The binder, a nanobody, covered a mostly helical surface of a bacterial CopG family transcriptional regulator, where aromatic and aliphatic side chains lay among acidic ones. Nothing was measured at the bench: the structures and the effect of every substitution were computed.

Target sequence: MEKTVTRKYKIELPVDVAESISNNEIINLLIDKALTKAEYYLSKSKNMEERYGISFSDYQKKVEESNKENFKEWDDLILWEGYVLGFKEWNRKYEELRFCRK

Starting nanobody: QVQLVESGGGSVQAGGSLRLSCAASGVTSGIRKMGWFRQAPGKQREFVAAIYISSGNTYYADSVKGRFTITRDNAKNTMYLQMDSLKPEDTAVYYCNATVVLPGEGVSDYWGQGTQVTVSS

Predicted structure:
Amino acid sequence: MEKTVTRKYKIELPVDVAESISNNEIINLLIDKALTKAEYYLSKSKNMEERYGISFSDYQKKVEESNKENFKEWDDLILWEGYVLGFKEWNRKYEELRFCRK
Amino acid sequence: QVQLVESGGGSVQAGGSLRLSCAASGVTSGIRKMGWFRQAPGKQREFVAAIYISSGNTYYADSVKGRFTITRDNAKNTMYLQMDSLKPEDTAVYYCNATVVLPGEGVSDYWGQGTQVTVSS
């Protein structure tokens, strides 16, 4: 497993709130957010794959090698890239956050 | 965040030329496409031209093909629209647009303030 670099992060909370929560509860909330975002982007990416019937990498190659003016294909390529990178980023955050939980 | 600032608008006679510029600043590494849209009074905003950053491929609305040329200065994050053989129907506010992919944010569009182009008969 890859080693995660950490640093401490300070926030100010009302005393009654600060005393009622734990570090693990805060970390679990961040994990839940990261997982929800990752699942969202994965779902959107899979919808694009179902729509076109090929993988993102094959679609990218098709569009980038085409000589035709096809505005929709280039726009869909950008949109799909956003979904793929969105999943990658939030899944990475999810994996890193798991190492912070005790 | 990406900020876009247009310049180069103005008034010309039909048959004349103008060159629009759009300077991008902020978090520009995520820009995947830049383009121009225009909006005439009482009409919906319409696509004019786009350039894809990675490939340099360009696309034009049919109404401007052969008259307008979109280019980009890679070093300056600045896009240009050379408008030749201008017609009164090209009169509109021209908006710079950038389509941006940011980590964890998906795809977002950013818009400039617009620059007026007026073509007199």
């Amino acid at each position: 497993m890859e080693k995660t670099v950490t640093r401490k992060y300070k926030i100010e909370l009302p005393v009654d709130v600060a005393e009622s929560i734990s570090n693990n509860e805060i970390i679990n909330l961040l994990i839940d957010k990261a997982l929800t975002k990752a699942e969202y982007y994965l779902s959107k990416s899979k919808n694009m794959e179902e729509r076109y019937g090929i993988s993102f990498s094959d679609y990218q190659k098709k569009v980038e090698e085409s000589n035709k003016e096809n505005f929709k294909e280039w726009d869909d390529l950008i949109l799909w890239e956003g979904y793929v990178l969105g999943f990658k980023e939030w899944n990475r955050k999810y994996e890193e956050l798991r190492f912070c939980r005790k | 965040q990406v900020q876009l600032v247009e310049s180069g608008g103005g008034s010309v006679q039909a048959g004349g030329s103008l060159r629009l510029s759009c300077a991008a600043s902020g978090v520009t590494s995520g820009i995947r496409k830049m383009g121009w849209f225009r909006q005439a009074p009482g009409k919906q905003r319409e696509f004019v031209a786009a350039i894809y950053i990675s490939s340099g491929n360009t696309y034009y609305a049919d109404s401007v093909k052969g008259r307008f040329t979109i280019t980009r200065d890679n070093a300056k994050n600045t896009m240009y629209l050379q408008m030749d053989s201008l017609k009164p129907e090209d009169t509109a506010v021209y908006y710079c647009n950038a389509t941006v992919v940011l980590p964890g944010e998906g795809v977002s569009d950013y818009w400039g303030q617009g620059t007026q182009v007026t073509v007199s008969s």

Numbering is sequential along each chain, with no antibody scheme. Each design was made from, and compared with, the parent sequence, meaning the best one so far.

## Design 1: position 59

The first substitution was Y to P at position 59, in CDR2. The tyrosine had rested against target E69 and W74, hydrogen bonding to the latter. Predicted binding was far weaker, and no reliable binding mode emerged. Proline lacks both the aromatic ring and a backbone NH, so it may have distorted the strand.

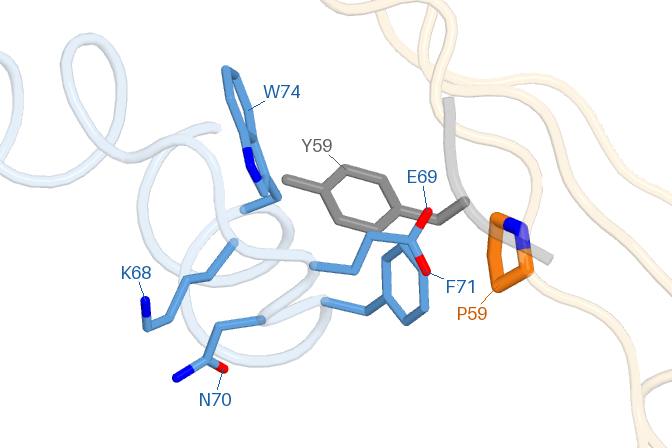
Y to P at position 59 near target E69, F71 and W74, with the old side chain gray, the new one orange and target residues blue. Dashes in these pictures mark polar contacts in a single prediction; a bond that most other predictions lack is treated as absent in the text.

## Design 2: position 106

In CDR3, G to F at position 106 replaced a glycine that grazed target Y41 and G82. The predicted effect was strongly negative. The nanobody could not be placed with confidence, perhaps because the ring had no room.

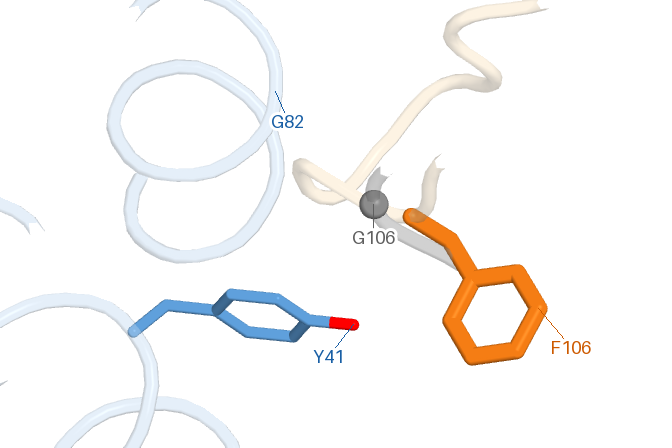
G to F at position 106, laid onto the parent's pose, with target Y41 and G82.

## Design 3: positions 32 and 106

R to F at position 32, in CDR1, came with G to D at position 106. The arginine had lain against target I78 and formed a salt bridge with E81; the glycine had brushed Y41 and G82. The modelled interaction got weaker. The nanobody sat differently, with F32 on target L35 and E39, and D106 hydrogen bonded to N28. Either substitution could have displaced it.

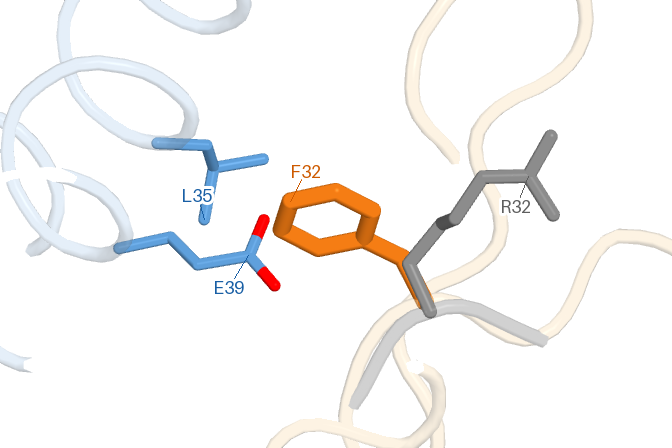
R to F at position 32, with the old binder laid onto the new pose, beside target L35 and E39.

## Design 4: position 59

Y to H at position 59 exchanged the ring that met target E69 and W74 for a smaller one. Predicted binding was stronger. H59 lay against target F71, which binder Y52 now reached too. The compact ring may have let CDR2 settle around that phenylalanine. This design became the parent sequence.

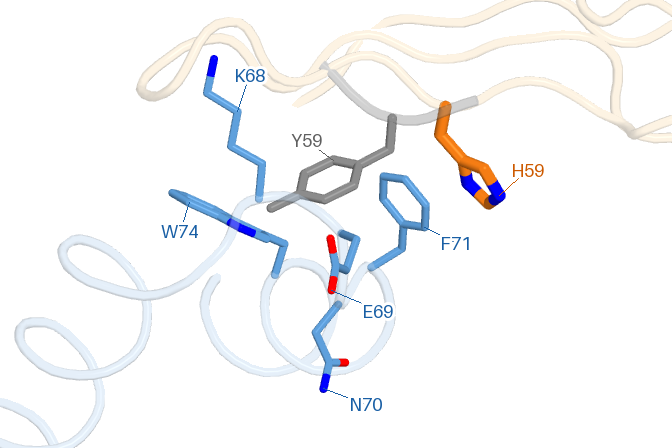
Y to H at position 59, with target E69, F71 and W74.

## Design 5: positions 57 and 109

N to V at position 57, in CDR2, was paired with D to E at position 109, in CDR3. The asparagine had only skimmed target W74, and the aspartate had no lasting contact. The predicted effect was positive. V57 nestled against target K68, F71 and W74, while binder Y52 left F71 and E109 made no steady contact. A nonpolar side chain plausibly suited this aromatic patch, although the substitutions were not tested separately. Both were carried into the parent sequence.

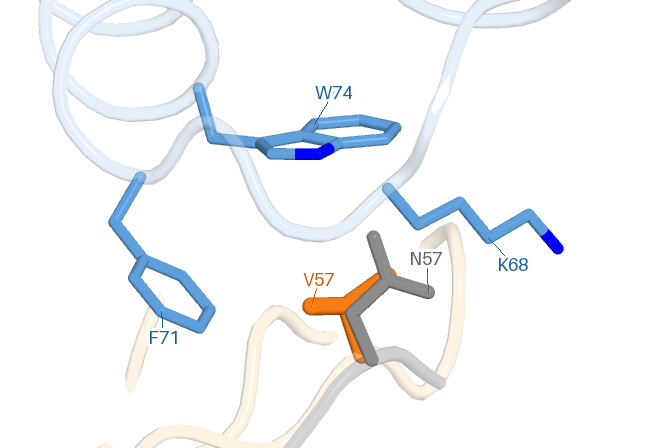
N to V at position 57, with target K68, F71 and W74.

## Design 6: position 59

H to Y at position 59 restored the original residue where histidine had touched target F71. The modelled interaction weakened. Y59 also reached F71, but binder V57 lost that contact and binder Y52 stopped packing against target D75. The larger ring probably crowded its neighbors.

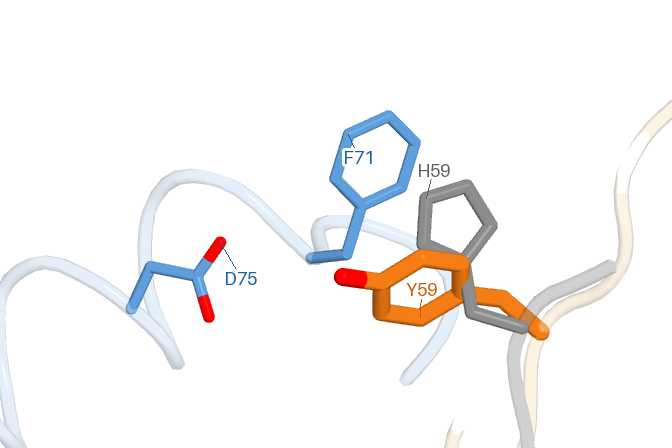
H to Y at position 59, with target F71 and D75.

## Design 7: position 52

Y to S at position 52 shortened a CDR2 side chain that lay across target W74, D75 and I78 and hydrogen bonded to D75. Predicted binding was much weaker, with no dependable placement. Serine kept a hydroxyl but presumably had neither the reach nor the ring surface needed.

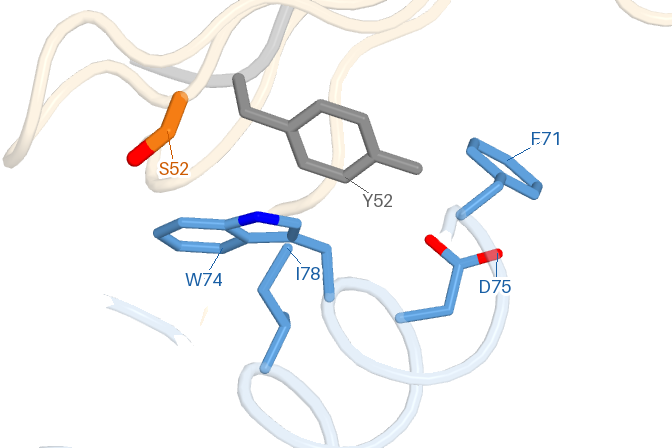
Y to S at position 52, with target W74, D75 and I78.

## Design 8: position 33

In CDR1, K to I at position 33 replaced the lysine in a salt bridge with target D75. The predicted effect was large and negative. I33 touched target I78, and binder V101 lost contact with target G82. Nonpolar packing apparently could not make up for the charge pair.

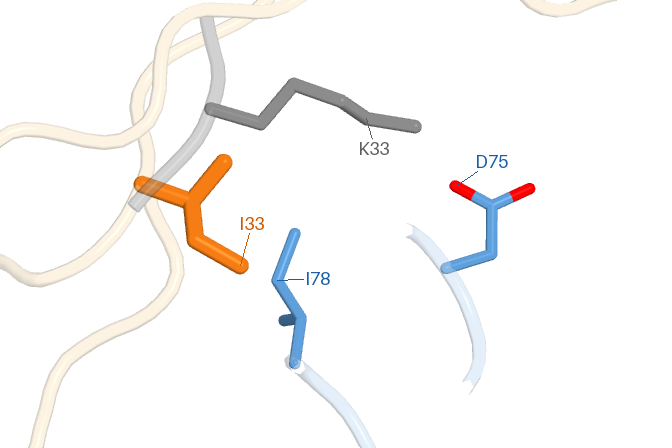
K to I at position 33, with target D75 and I78.

## Design 9: position 32

R to L at position 32 was a single substitution of the arginine contacting target I78 and E81. The modelled interaction became far weaker, and the pose was uncertain. Leucine offered nonpolar surface but no charge for E81, which suggested that the salt bridge mattered.

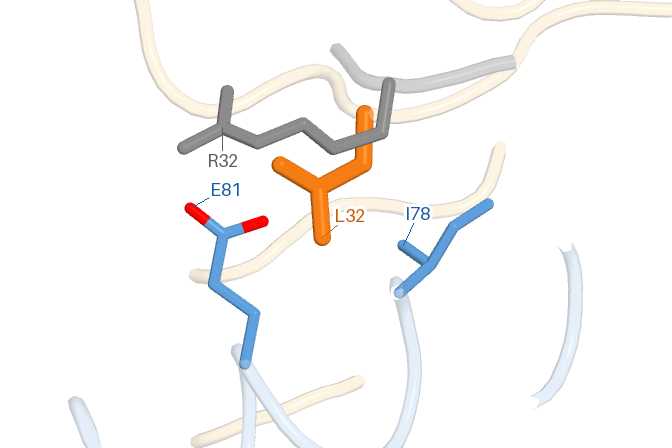
R to L at position 32, with target I78 and E81.

## Design 10: positions 32 and 59

This design combined R to W at position 32 with H to L at position 59. The old residues had met target I78 and E81, and target F71, respectively. Predicted binding was far weaker, and no trustworthy complex formed. Loss of the salt bridge was a plausible cause, but the pairing left each share unknown.

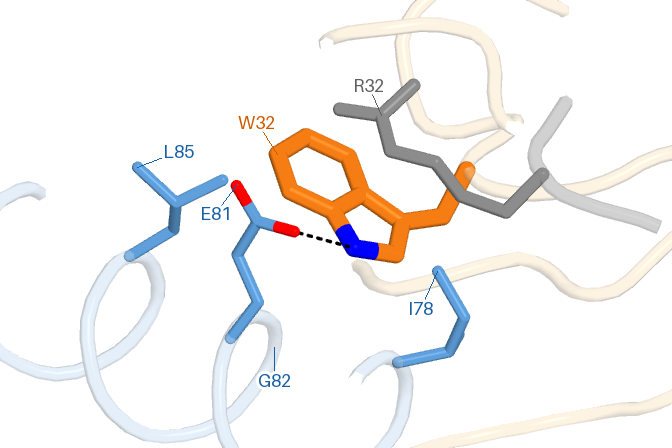
R to W at position 32, with target I78, E81, G82 and L85.

## Design 11: positions 52 and 106

Y to Q at position 52 accompanied G to I at position 106. The tyrosine had spanned target W74, D75 and I78, and in this parent the glycine's backbone hydrogen bonded to target Y41. The predicted effect was sharply negative, leaving the placement unresolved. The missing ring, the branched side chain in CDR3, or both might have been responsible.

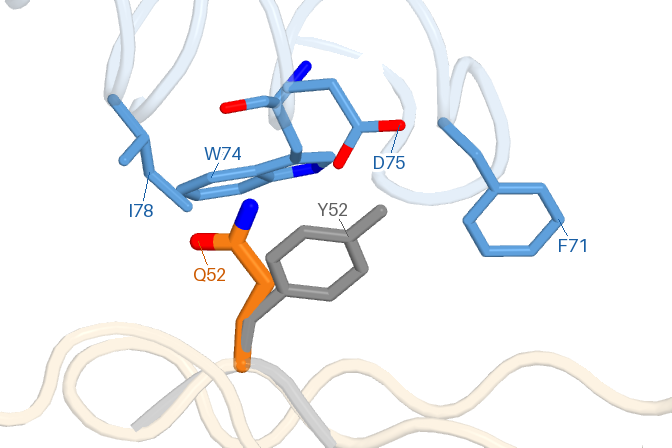
Y to Q at position 52, laid onto the parent's pose, with target W74, D75 and I78.

## Design 12: position 59

H to L at position 59, the residue against target F71, was now made alone. The modelled interaction got weaker. L59 touched both F71 and target E69, so the contacts did not explain the loss. The drop was smaller than in design 10, implying that W32 had added to that one.

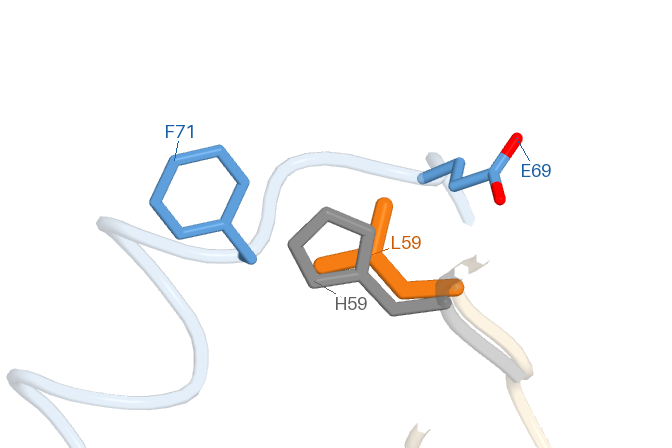
H to L at position 59, with target E69 and F71.

## Design 13: position 32

R to Y at position 32 put a polar aromatic residue where arginine had met target I78 and E81. Predicted binding was much weaker, without a credible pose. A neutral hydroxyl seemed no substitute for a positive charge.

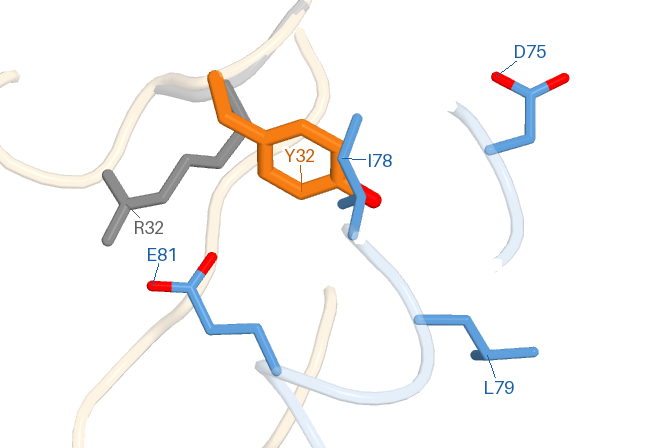
R to Y at position 32, laid onto the parent's pose, with target I78 and E81.

## Design 14: positions 52 and 106

Y to T at position 52 and G to T at position 106 replaced the ring on target W74, D75 and I78 and the glycine bonded to Y41. The predicted effect was heavily negative, and no binding mode was convincing. Other single substitutions had been costly at both positions, so either could have contributed.

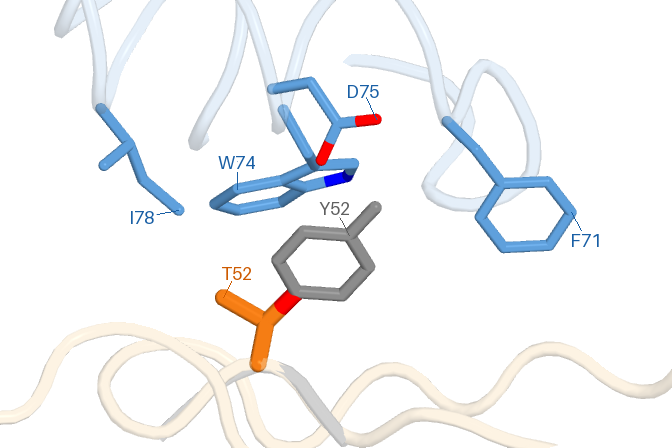
Y to T at position 52, laid onto the parent's pose, with target W74, D75 and I78.

## Design 15: position 57

V to E at position 57 introduced a charge where valine had contacted target K68, F71 and W74. The modelled interaction was weaker. E57 only grazed W74 and formed no salt bridge with K68, though binder Y52 regained F71. Like the original asparagine, glutamate was probably too polar for this patch.

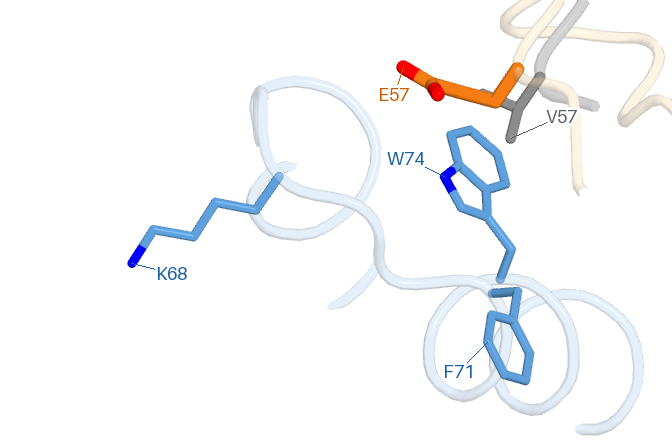
V to E at position 57, with target K68, F71 and W74.

## Design 16: positions 104 and 106

G to N at position 104 and G to P at position 106 replaced CDR3 glycines whose backbones hydrogen bonded to target W90 and Y41, respectively. The predicted effect was negative. N104 kept the W90 bond and added one to target K93. P106 pressed against Y41 and G82 but lost the backbone bond. That loss or a stiffer loop may have outweighed the gains; neither substitution was isolated.

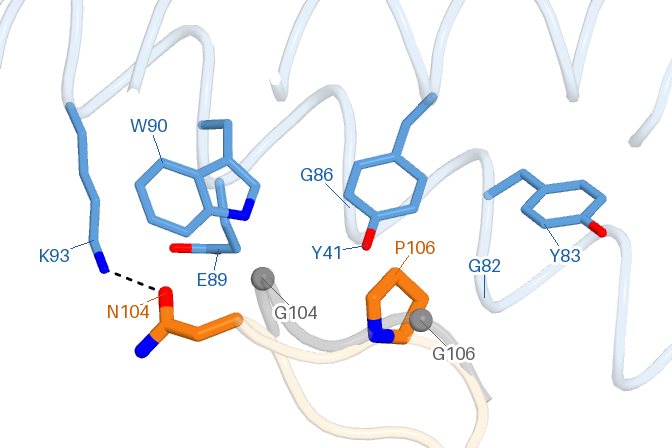
G to N at position 104 and G to P at position 106, with target Y41, G82, W90 and K93.

## Design 17: position 106

G to N at position 106 added a polar side chain to the residue bonded through its backbone to target Y41. Predicted binding was weaker. N106 retained that bond and also reached Y41 with its side chain, but binder V101 came away from target G82. Even a modest side chain may have shifted the loop.

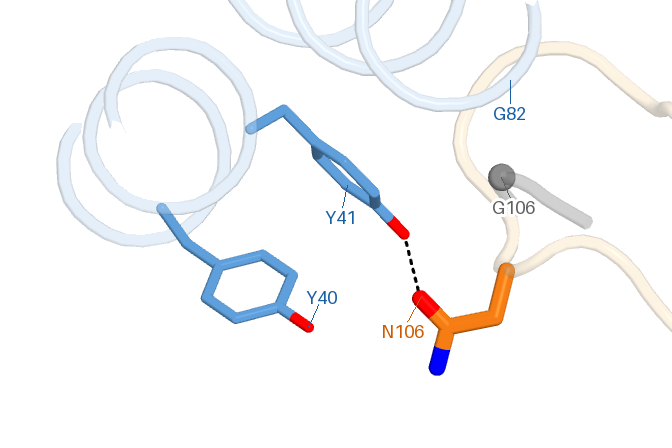
G to N at position 106, with target Y41 and G82.

## The best design and what the target wants

Design 5 was the best overall, carrying Y to H at position 59, N to V at position 57 and D to E at position 109. Its predicted binding was far stronger than the starting nanobody's, with moderate confidence in the modelled interface.

Final sequence: QVQLVESGGGSVQAGGSLRLSCAASGVTSGIRKMGWFRQAPGKQREFVAAIYISSGVTHYADSVKGRFTITRDNAKNTMYLQMDSLKPEDTAVYYCNATVVLPGEGVSEYWGQGTQVTVSS

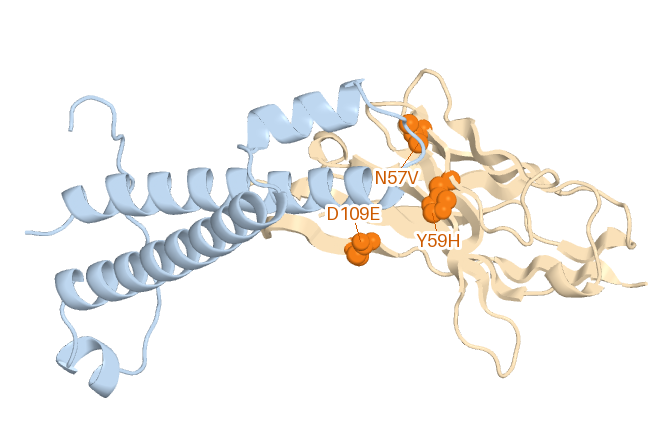
The whole final complex, with the target pale blue, the binder pale orange and side chains that differ from the start as orange spheres.

The predictions favored positive charges at binder positions 32 and 33, arginine facing target E81 and lysine facing D75. In CDR2 they favored tyrosine at 52 across target W74, D75 and I78, a small nonpolar residue at 57 against K68, F71 and W74, and histidine over tyrosine, leucine or proline at 59, beside F71.

In CDR3 they favored glycine at 106, in a stretch whose backbone hydrogen bonded to target Y41 and W90. Binder V101, P103 and V107 supplied packing but were never varied, and E109 had no evident role. The changes to avoid were neutralizing R32 or K33, removing the Y52 ring, placing an acid at 57 and adding a side chain at 106, even one that made new contacts.